The target is D,D-heptose 1,7-bisphosphate phosphatase from Paenibacillus.

Target sequence: MTTYDYPPIQAIFIDRDGTIGGTDEIRYPGELELYHGVEESIRKLSGQGIQLFGFTNQPGITNGKSTIKAFQQEMRLFGIEHTYVCPHPAEAQCECRKPRPTMLKQAALEHDLNLERCIVIGDRWSDMTAARAAGCLCILVLTGAGIESLEENRTRWEALEADFLATDFNAAVQWILQIREKPIEDIIIRQACAEDAPRLLELHRALDRESTYMLYNPGERKTTLGGQARFIDQLKATSNSSIWIAEHRGKIIGHLTVIGGTAERIRHRASIVIGIRQAHTGQGIGKKLMSAMEEWRSTADITRLELTVMSHDYNAIALYHKVGFKQEGIKPKSLLVNGTYVDEFIMGKLYEDNNKSSLTL

Starting binder sequence: DEDFLSLEEATDALKGVKDKEAFKELIKKLMKKTDDEEDKDVFQFFLDFFNSSGHGSGFMFAVFIDFFANLLEDIYKRRKKR

Predicted structure:
Amino acid sequence: MTTYDYPPIQAIFIDRDGTIGGTDEIRYPGELELYHGVEESIRKLSGQGIQLFGFTNQPGITNGKSTIKAFQQEMRLFGIEHTYVCPHPAEAQCECRKPRPTMLKQAALEHDLNLERCIVIGDRWSDMTAARAAGCLCILVLTGAGIESLEENRTRWEALEADFLATDFNAAVQWILQIREKPIEDIIIRQACAEDAPRLLELHRALDRESTYMLYNPGERKTTLGGQARFIDQLKATSNSSIWIAEHRGKIIGHLTVIGGTAERIRHRASIVIGIRQAHTGQGIGKKLMSAMEEWRSTADITRLELTVMSHDYNAIALYHKVGFKQEGIKPKSLLVNGTYVDEFIMGKLYEDNNKSSLTL
Amino acid sequence: DEDFLSLEEATDALKGVKDKEAFKELIKKLMKKTDDEEDKDVFQFFLDFFNSSGHGSGFMFAVFIDFFANLLEDIYKRRKKR
Repeated sequence: MTTYDYPPIQAIFIDRDGTIGGTDEIRYPGELELYHGVEESIRKLSGQGIQLFGFTNQPGITNGKSTIKAFQQEMRLFGIEHTYVCPHPAEAQCECRKPRPTMLKQAALEHDLNLERCIVIGDRWSDMTAARAAGCLCILVLTGAGIESLEENRTRWEALEADFLATDFNAAVQWILQIREKPIEDIIIRQACAEDAPRLLELHRALDRESTYMLYNPGERKTTLGGQARFIDQLKATSNSSIWIAEHRGKIIGHLTVIGGTAERIRHRASIVIGIRQAHTGQGIGKKLMSAMEEWRSTADITRLELTVMSHDYNAIALYHKVGFKQEGIKPKSLLVNGTYVDEFIMGKLYEDNNKSSLTL
Repeated sequence: DEDFLSLEEATDALKGVKDKEAFKELIKKLMKKTDDEEDKDVFQFFLDFFNSSGHGSGFMFAVFIDFFANLLEDIYKRRKKR
């Protein structure tokens, strides 16, 4: 289990194209338009004494389209004093091109950096892969190729994940500044909204990798960001359904999903699922999610919660008992998992109805 | 239009759904019968969500099917607006 305070940040490695400006296409020096607010964000980082490095693949240099010096001079104008540039095309199979960590390790040697105290910010799967191989923290921005990195290219870094998903460079900087200013220890419990879809989908992918019950292999989930966002909106369109999330330092680490009955005779019933990252189990997060949902459920007119659970998922069963669920039955041979039949327990929790709907017949 | 199950056909198929495998087959059939990418995204989400309830927990089947039937009605209404 890895629950750590982030160390004081020594340096940040900043990708160029699609991260601070332009598109996911290469823009040569003189052609890159910075995104709004990037210069101010760079100044905020420098003002905190954080060393800033550029970190970019520029294959056009080998074809004479520009020079390493030109990129370095441009980045200095943006406030980034040192920039590491790979000039080679992908087919050259050089030692320096991302996803290789070589440029990060070279910077660490030359500038006496502890890479565990460094962050990489980029829009591509190759930035994330290079960061992890070097032992850096990593932030994926959703500008440039960021969405593609979470969708079409997610398989290229399937076993890895970013430390933070930022909507843009400015959001990444804001997250970094919060860590430096004394980390907030609180777990934030709140209802999800459609904008949570990237982080929530990444939670589900992580739970797929961590699940000992292996209903999905890594990579089998084909949900798109749009599909995830639409589901959140669909649930919230009803009065008795929603998704609660547990958030720690901007990362979604757990969820509780509630699906209420829509037909009148079952509208008082809701079914739930809880999923929590393995690194955050045993910290009472399941109880916090349940408590937040239970405060809401009375306003949603829910008087019965229900679920099924695999009979050998002892941790989940223990949680449900702890939060007041009782076993109501067994579904023998309910699932066939990898050639083995699995029983499921039926569990329910009832609430008193303060409405006088109970009938005295 | 011709690749689209009628509401009645989709409702009849739901009546026959008795377990998770039957539900998965229904979703695959619905995906095969539509060329609307947004509808396919929704159906794909339900395949993934229904199968990945996390840590061995799951939704009660009857409540989930009720929710899905309501979703099908919304999809049919949206298609008629086109």

Every structure and every effect on binding described here is a computed prediction, not a measurement.

## Variant 1: H55L and G58D

Think of H55L with G58D as a large downgrade to predicted binding. In the starting binder's loop, His55 rests on target Gly275 and hydrogen-bonds to the backbone of target Ile276, while Gly58 bonds through its own backbone to target Thr308. The variant cannot be placed reliably, so its contacts are unknown. Leucine cannot make histidine's hydrogen bond, and aspartate adds bulk and charge, but this pairing does not separate their effects.

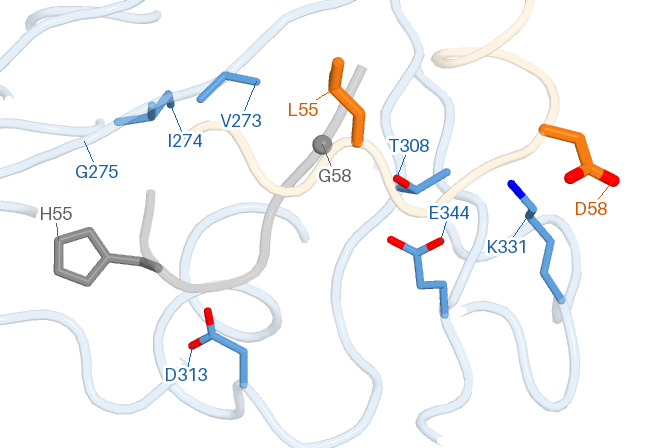
H55L and G58D laid onto the earlier pose near target Gly275 and Thr308, with old side chains gray, new ones orange and target residues blue. In every panel, a dashed line is a polar contact in that particular model; the text goes by what most predictions agree on, which may be fewer bonds.

## Variant 2: H55Q

If I had to sum up the predicted effect of H55Q in a word, it'd be neutral. Glutamine gives up histidine's packing and hydrogen bond and only grazes target residues such as Ile274, Ile276 and Asp313. Those histidine contacts therefore seem dispensable. The starting binder remains the best design so far.

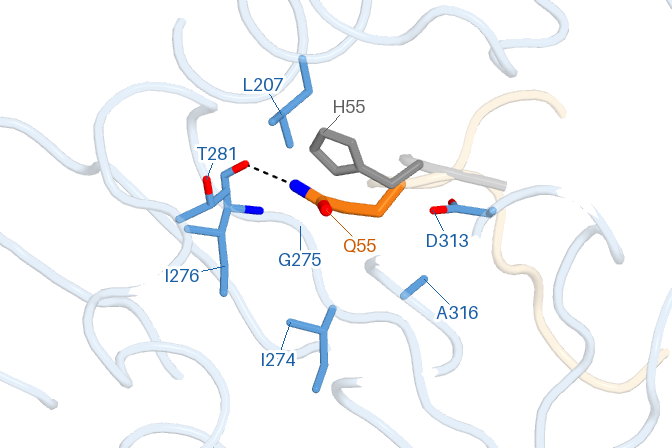
H55Q beside target Ile274, Gly275, Ile276 and Asp313.

## Variant 3: D41L and Q44D

The binder is altered by D41L and Q44D, and its modelled grip on the target is greatly loosened. In binder helix 3, Asp41 originally lies against target Thr224 and forms a salt bridge with target Arg230, while Gln44 leans on target Lys222. No dependable pose emerges after the swaps. Losing the negative charge beside Arg230 is a plausible cause, though either swap could be responsible. Neither is kept.

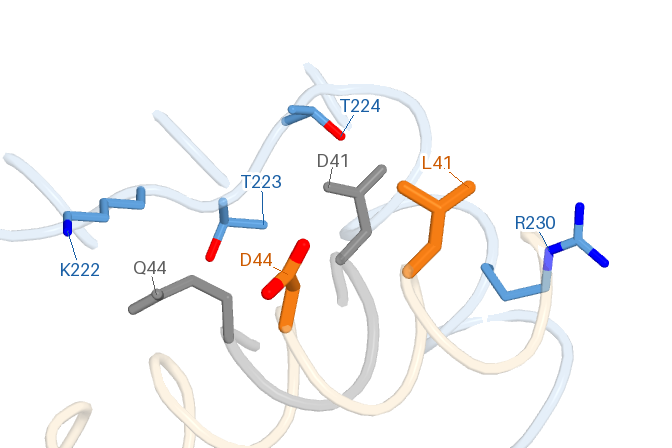
D41L and Q44D with target Lys222, Thr223, Thr224 and Arg230.

## Variant 4: G58D

Where G58D is made alone, this binder's predicted affinity falls steeply. The backbone hydrogen bonding between binder Gly58 and target Thr308 gives way to an uncertain placement. Glycine probably allows a close approach or a loop shape that aspartate cannot match. The swap is dropped, and it would be enough by itself to account for variant 1.

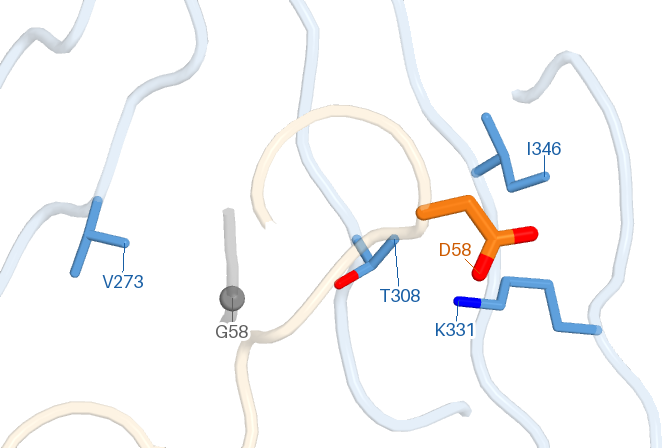
G58D laid onto the earlier pose, near target Val273, Thr308, Lys331 and Ile346.

## Variant 5: V42L

Think of V42L as an upgrade to computed binding. Val42, in binder helix 3, scarcely reaches target Arg230, whereas the longer leucine settles against both Arg230 and Phe231. Target Arg230 also gains a salt bridge with binder Asp39 and a hydrogen bond with the backbone of binder Glu38. The extra nonpolar reach likely seats this stretch more snugly on the target's helix. V42L is carried forward.

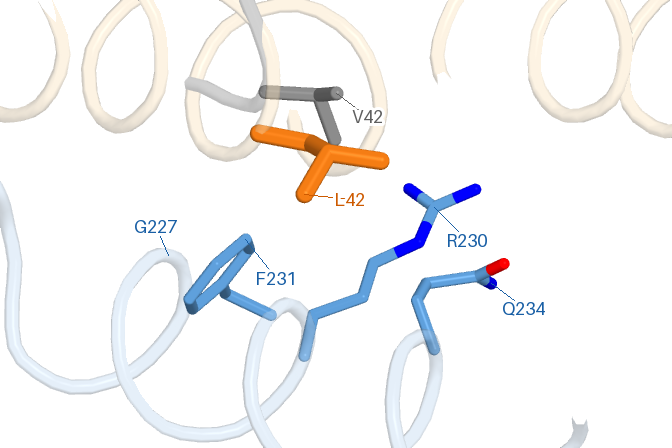
V42L next to target Gly227, Arg230, Phe231 and Gln234.

## Variant 6: L42Q and F67W

Summed up in a word, the prediction for L42Q with F67W is worse. Binder Gln42 still touches target Arg230 but loses Phe231, a ring better suited to a nonpolar partner. In binder helix 4, Trp67 keeps phenylalanine's contacts with target Leu235 and Ile259 but loses Gln234. The salt bridge to target Arg230 also passes from binder Asp39 to Asp41. The loss cannot be assigned to one swap, and the V42L binder remains the best design so far.

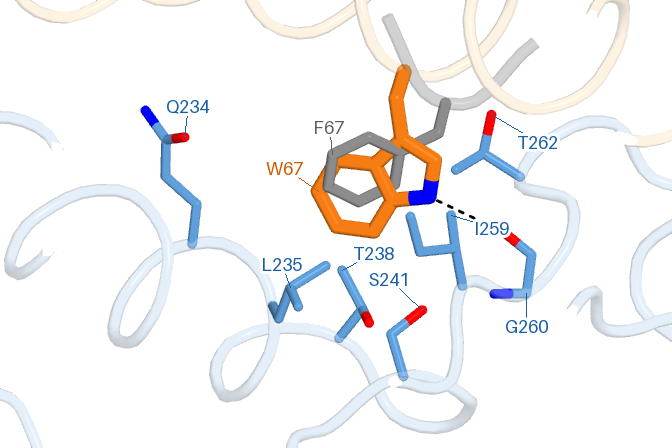
F67W among target Gln234, Leu235, Thr238 and Ile259.

## Variant 7: F67N

The binder is altered by F67N. Its expected hold on the target is thereby much weakened. Binder Phe67 covers target Gln234, Leu235 and Ile259, and with asparagine there the complex has no trustworthy arrangement. A small polar amide presumably cannot replace a ring on this largely hydrophobic patch. Phe67 stays.

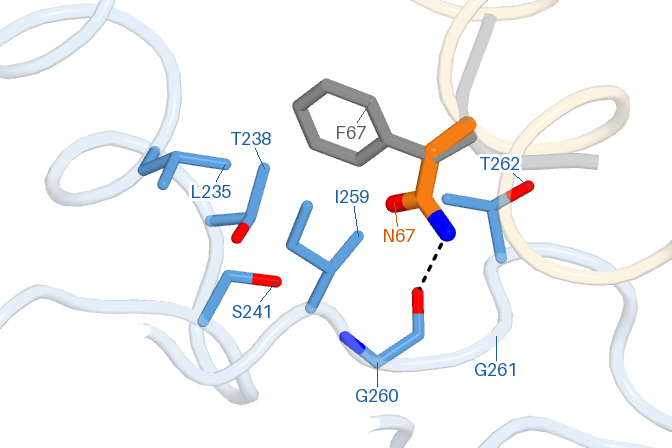
F67N with target Leu235, Thr238, Ile259 and Thr262.

## Variant 8: D66R

Where D66R is made, modelled affinity drops sharply. Asp66, in binder helix 4, holds a target loop by hydrogen-bonding to the backbone of Thr262 and Ala263 and to the Thr262 side chain, while also touching Ile266. Arginine merely brushes these residues. Aspartate's compact carboxylate accepts hydrogen bonds, a role that a long, positive donor probably cannot fill. A new contact between binder Ser53 and target Leu215 does not compensate, and Asp66 stays.

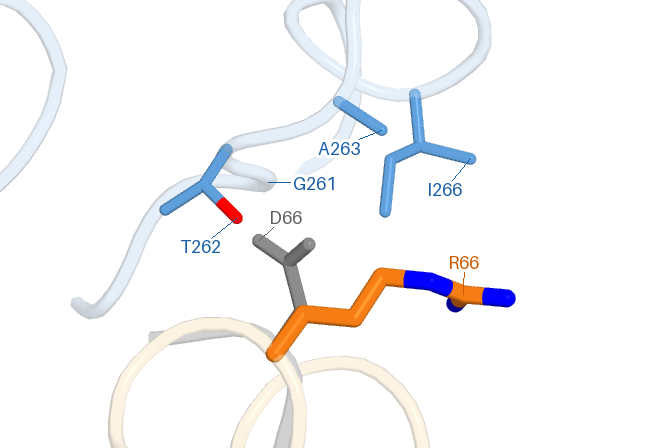
D66R beside target Gly261, Thr262, Ala263 and Ile266.

## Variant 9: S53T and L71T

Think of S53T with L71T as a step up in predicted binding. In binder helix 3, Ser53 only skims target Ser211, and Thr53 has no consistent partner in this variant. In helix 4, Thr71 lies against target Gln234 as leucine does.

The new contacts appear elsewhere: binder Asp74 hydrogen-bonds to target Gln234, and binder Glu38 and Phe49 meet target Arg230 and Phe231, respectively. The helices may settle differently, but the contacts do not reveal which swap helps. Both join V42L in the best design so far.

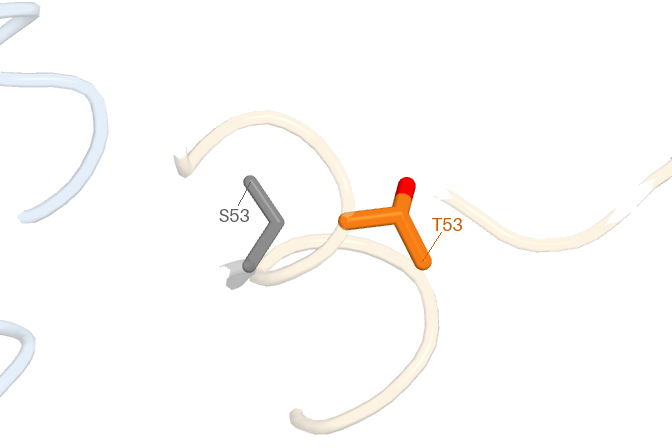
S53T, with no target residue near enough to be drawn.

## Variant 10: F45A

If I had to give F45A's computed effect one word, it'd be better. Phe45, in binder helix 3, spans target Thr223, Gly227, Gln228 and Phe231, and alanine retains only Gly227 and Phe231. Binder Ser57 also loses target Tyr320, and binder Val63 loses target Ser271. These losses do not explain the gain. Possibly a small, helix-favoring residue fits more easily opposite the target's helix. F45A is carried forward.

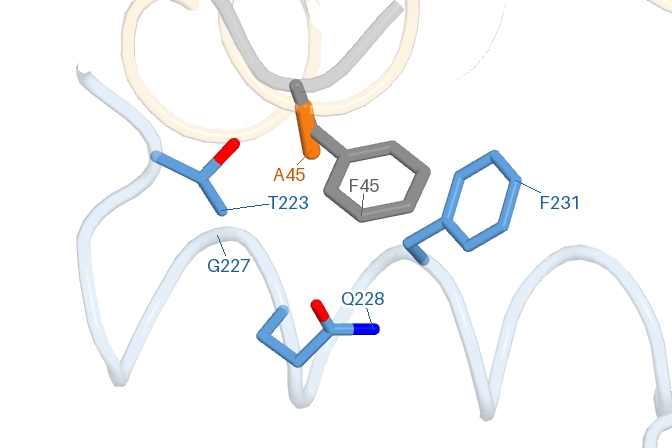
F45A facing target Thr223, Gly227, Gln228 and Phe231.

## Variant 11: V63F

The binder is altered by V63F, and its predicted grip stays much as it was. Val63, in binder helix 4, contacts target Ile259, Gly260 and Arg269. Phenylalanine keeps these and extends to target Gly261, Ala270, Ser271 and Glu306, while binder Met60 picks up target Ile259. However, binder Asp66 loses its hydrogen bond to target Ala263 and its contact with Ile266, which may cancel the benefit of broader packing. The swap is not kept.

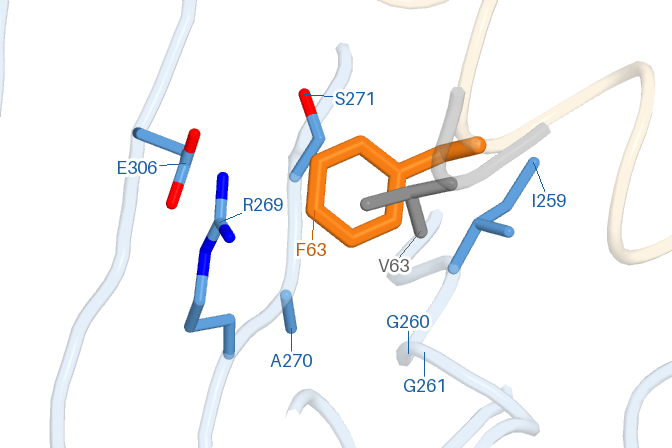
V63F among target Ile259, Gly260, Arg269, Ser271 and Glu306.

## Variant 12: F59S

Where F59S is made, expected affinity is roughly preserved. Phe59, at the start of binder helix 4, now lies on target Glu306 and Ile346, having left its starting place near target Thr257 and Val273. Serine trades that packing for a hydrogen bond from its backbone to target Arg269. The ring appears unnecessary here, but removing it brings no clear gain, and the best design so far is unchanged.

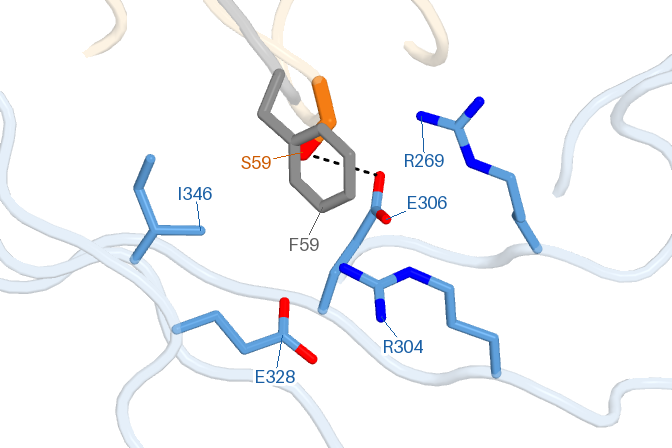
F59S near target Arg269, Glu306 and Ile346.

## Variant 13: F59S and V63F

Think of F59S with V63F as a neutral pair for modelled binding. Binder Ser59 now touches target Glu306 and Leu307, and binder Phe63 covers the same broad patch as it does alone. Binder Met60 gains target Ile259 and Ile272, and binder Phe67 gains target Thr238. Yet binder Asp66 again loses its links to target Ala263 and Ile266, suggesting the same trade as in variant 11. Neither swap is kept.

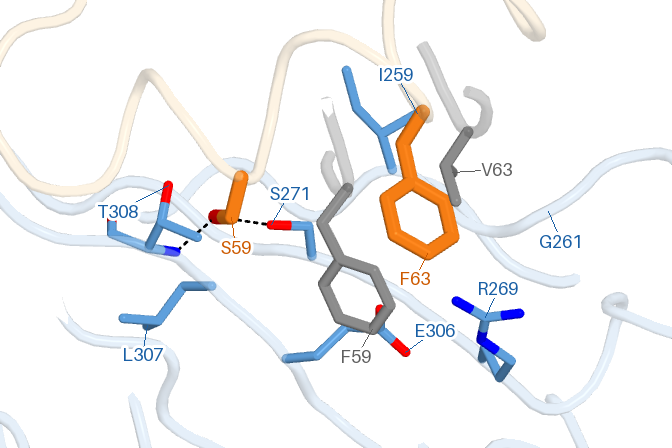
F59S and V63F with target Ile259, Arg269, Ser271, Glu306 and Leu307.

## The resulting design

The best design overall carries V42L, F45A, S53T and L71T. It is predicted to bind far better than the starting binder, with a confidently modelled interface.

Final binder sequence: DEDFLSLEEATDALKGVKDKEAFKELIKKLMKKTDDEEDKDLFQAFLDFFNSTGHGSGFMFAVFIDFFANTLEDIYKRRKKR

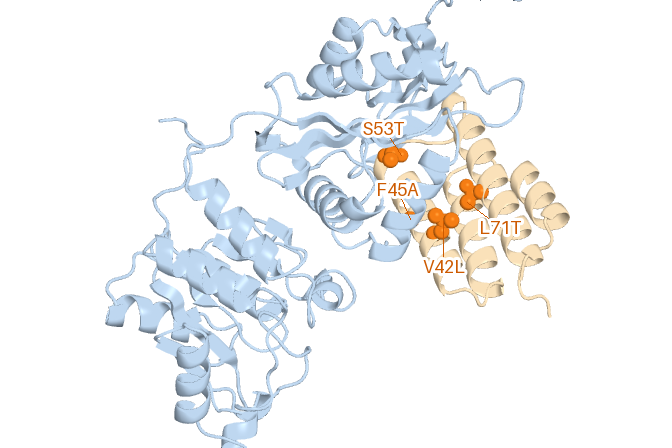
The whole final complex, with the target pale blue, the binder pale orange and side chains that differ from the start as orange spheres.

## What the predictions favor

On binder helix 3, the predictions favor nonpolar leucine at 42 against target Arg230 and Phe231, and small alanine at 45 opposite target Gly227. Acidic residues flank this packing: binder Asp39 pairs with target Arg230, binder Asp41 bonds to target Thr224, and binder Asp48 bonds to target Tyr216 and Thr223. None of these aspartates is tested alone.

On helix 4, they favor aspartate at 66 for the target's Thr262–Ala263 loop and phenylalanine at 67 for target Leu235 and Ile259. Threonines at binder positions 53 and 71 are supported only as a pair. Binder positions 55, 59 and 63 tolerate glutamine, serine and phenylalanine, respectively, without clear benefit.

The predictions argue against giving the binder aspartate at 58, arginine at 66 or asparagine at 67, and against the pairs D41L with Q44D and L42Q with F67W. They do not reward bulk for its own sake, so added packing looks most promising where it leaves the hydrogen bonds of binder Asp66 intact.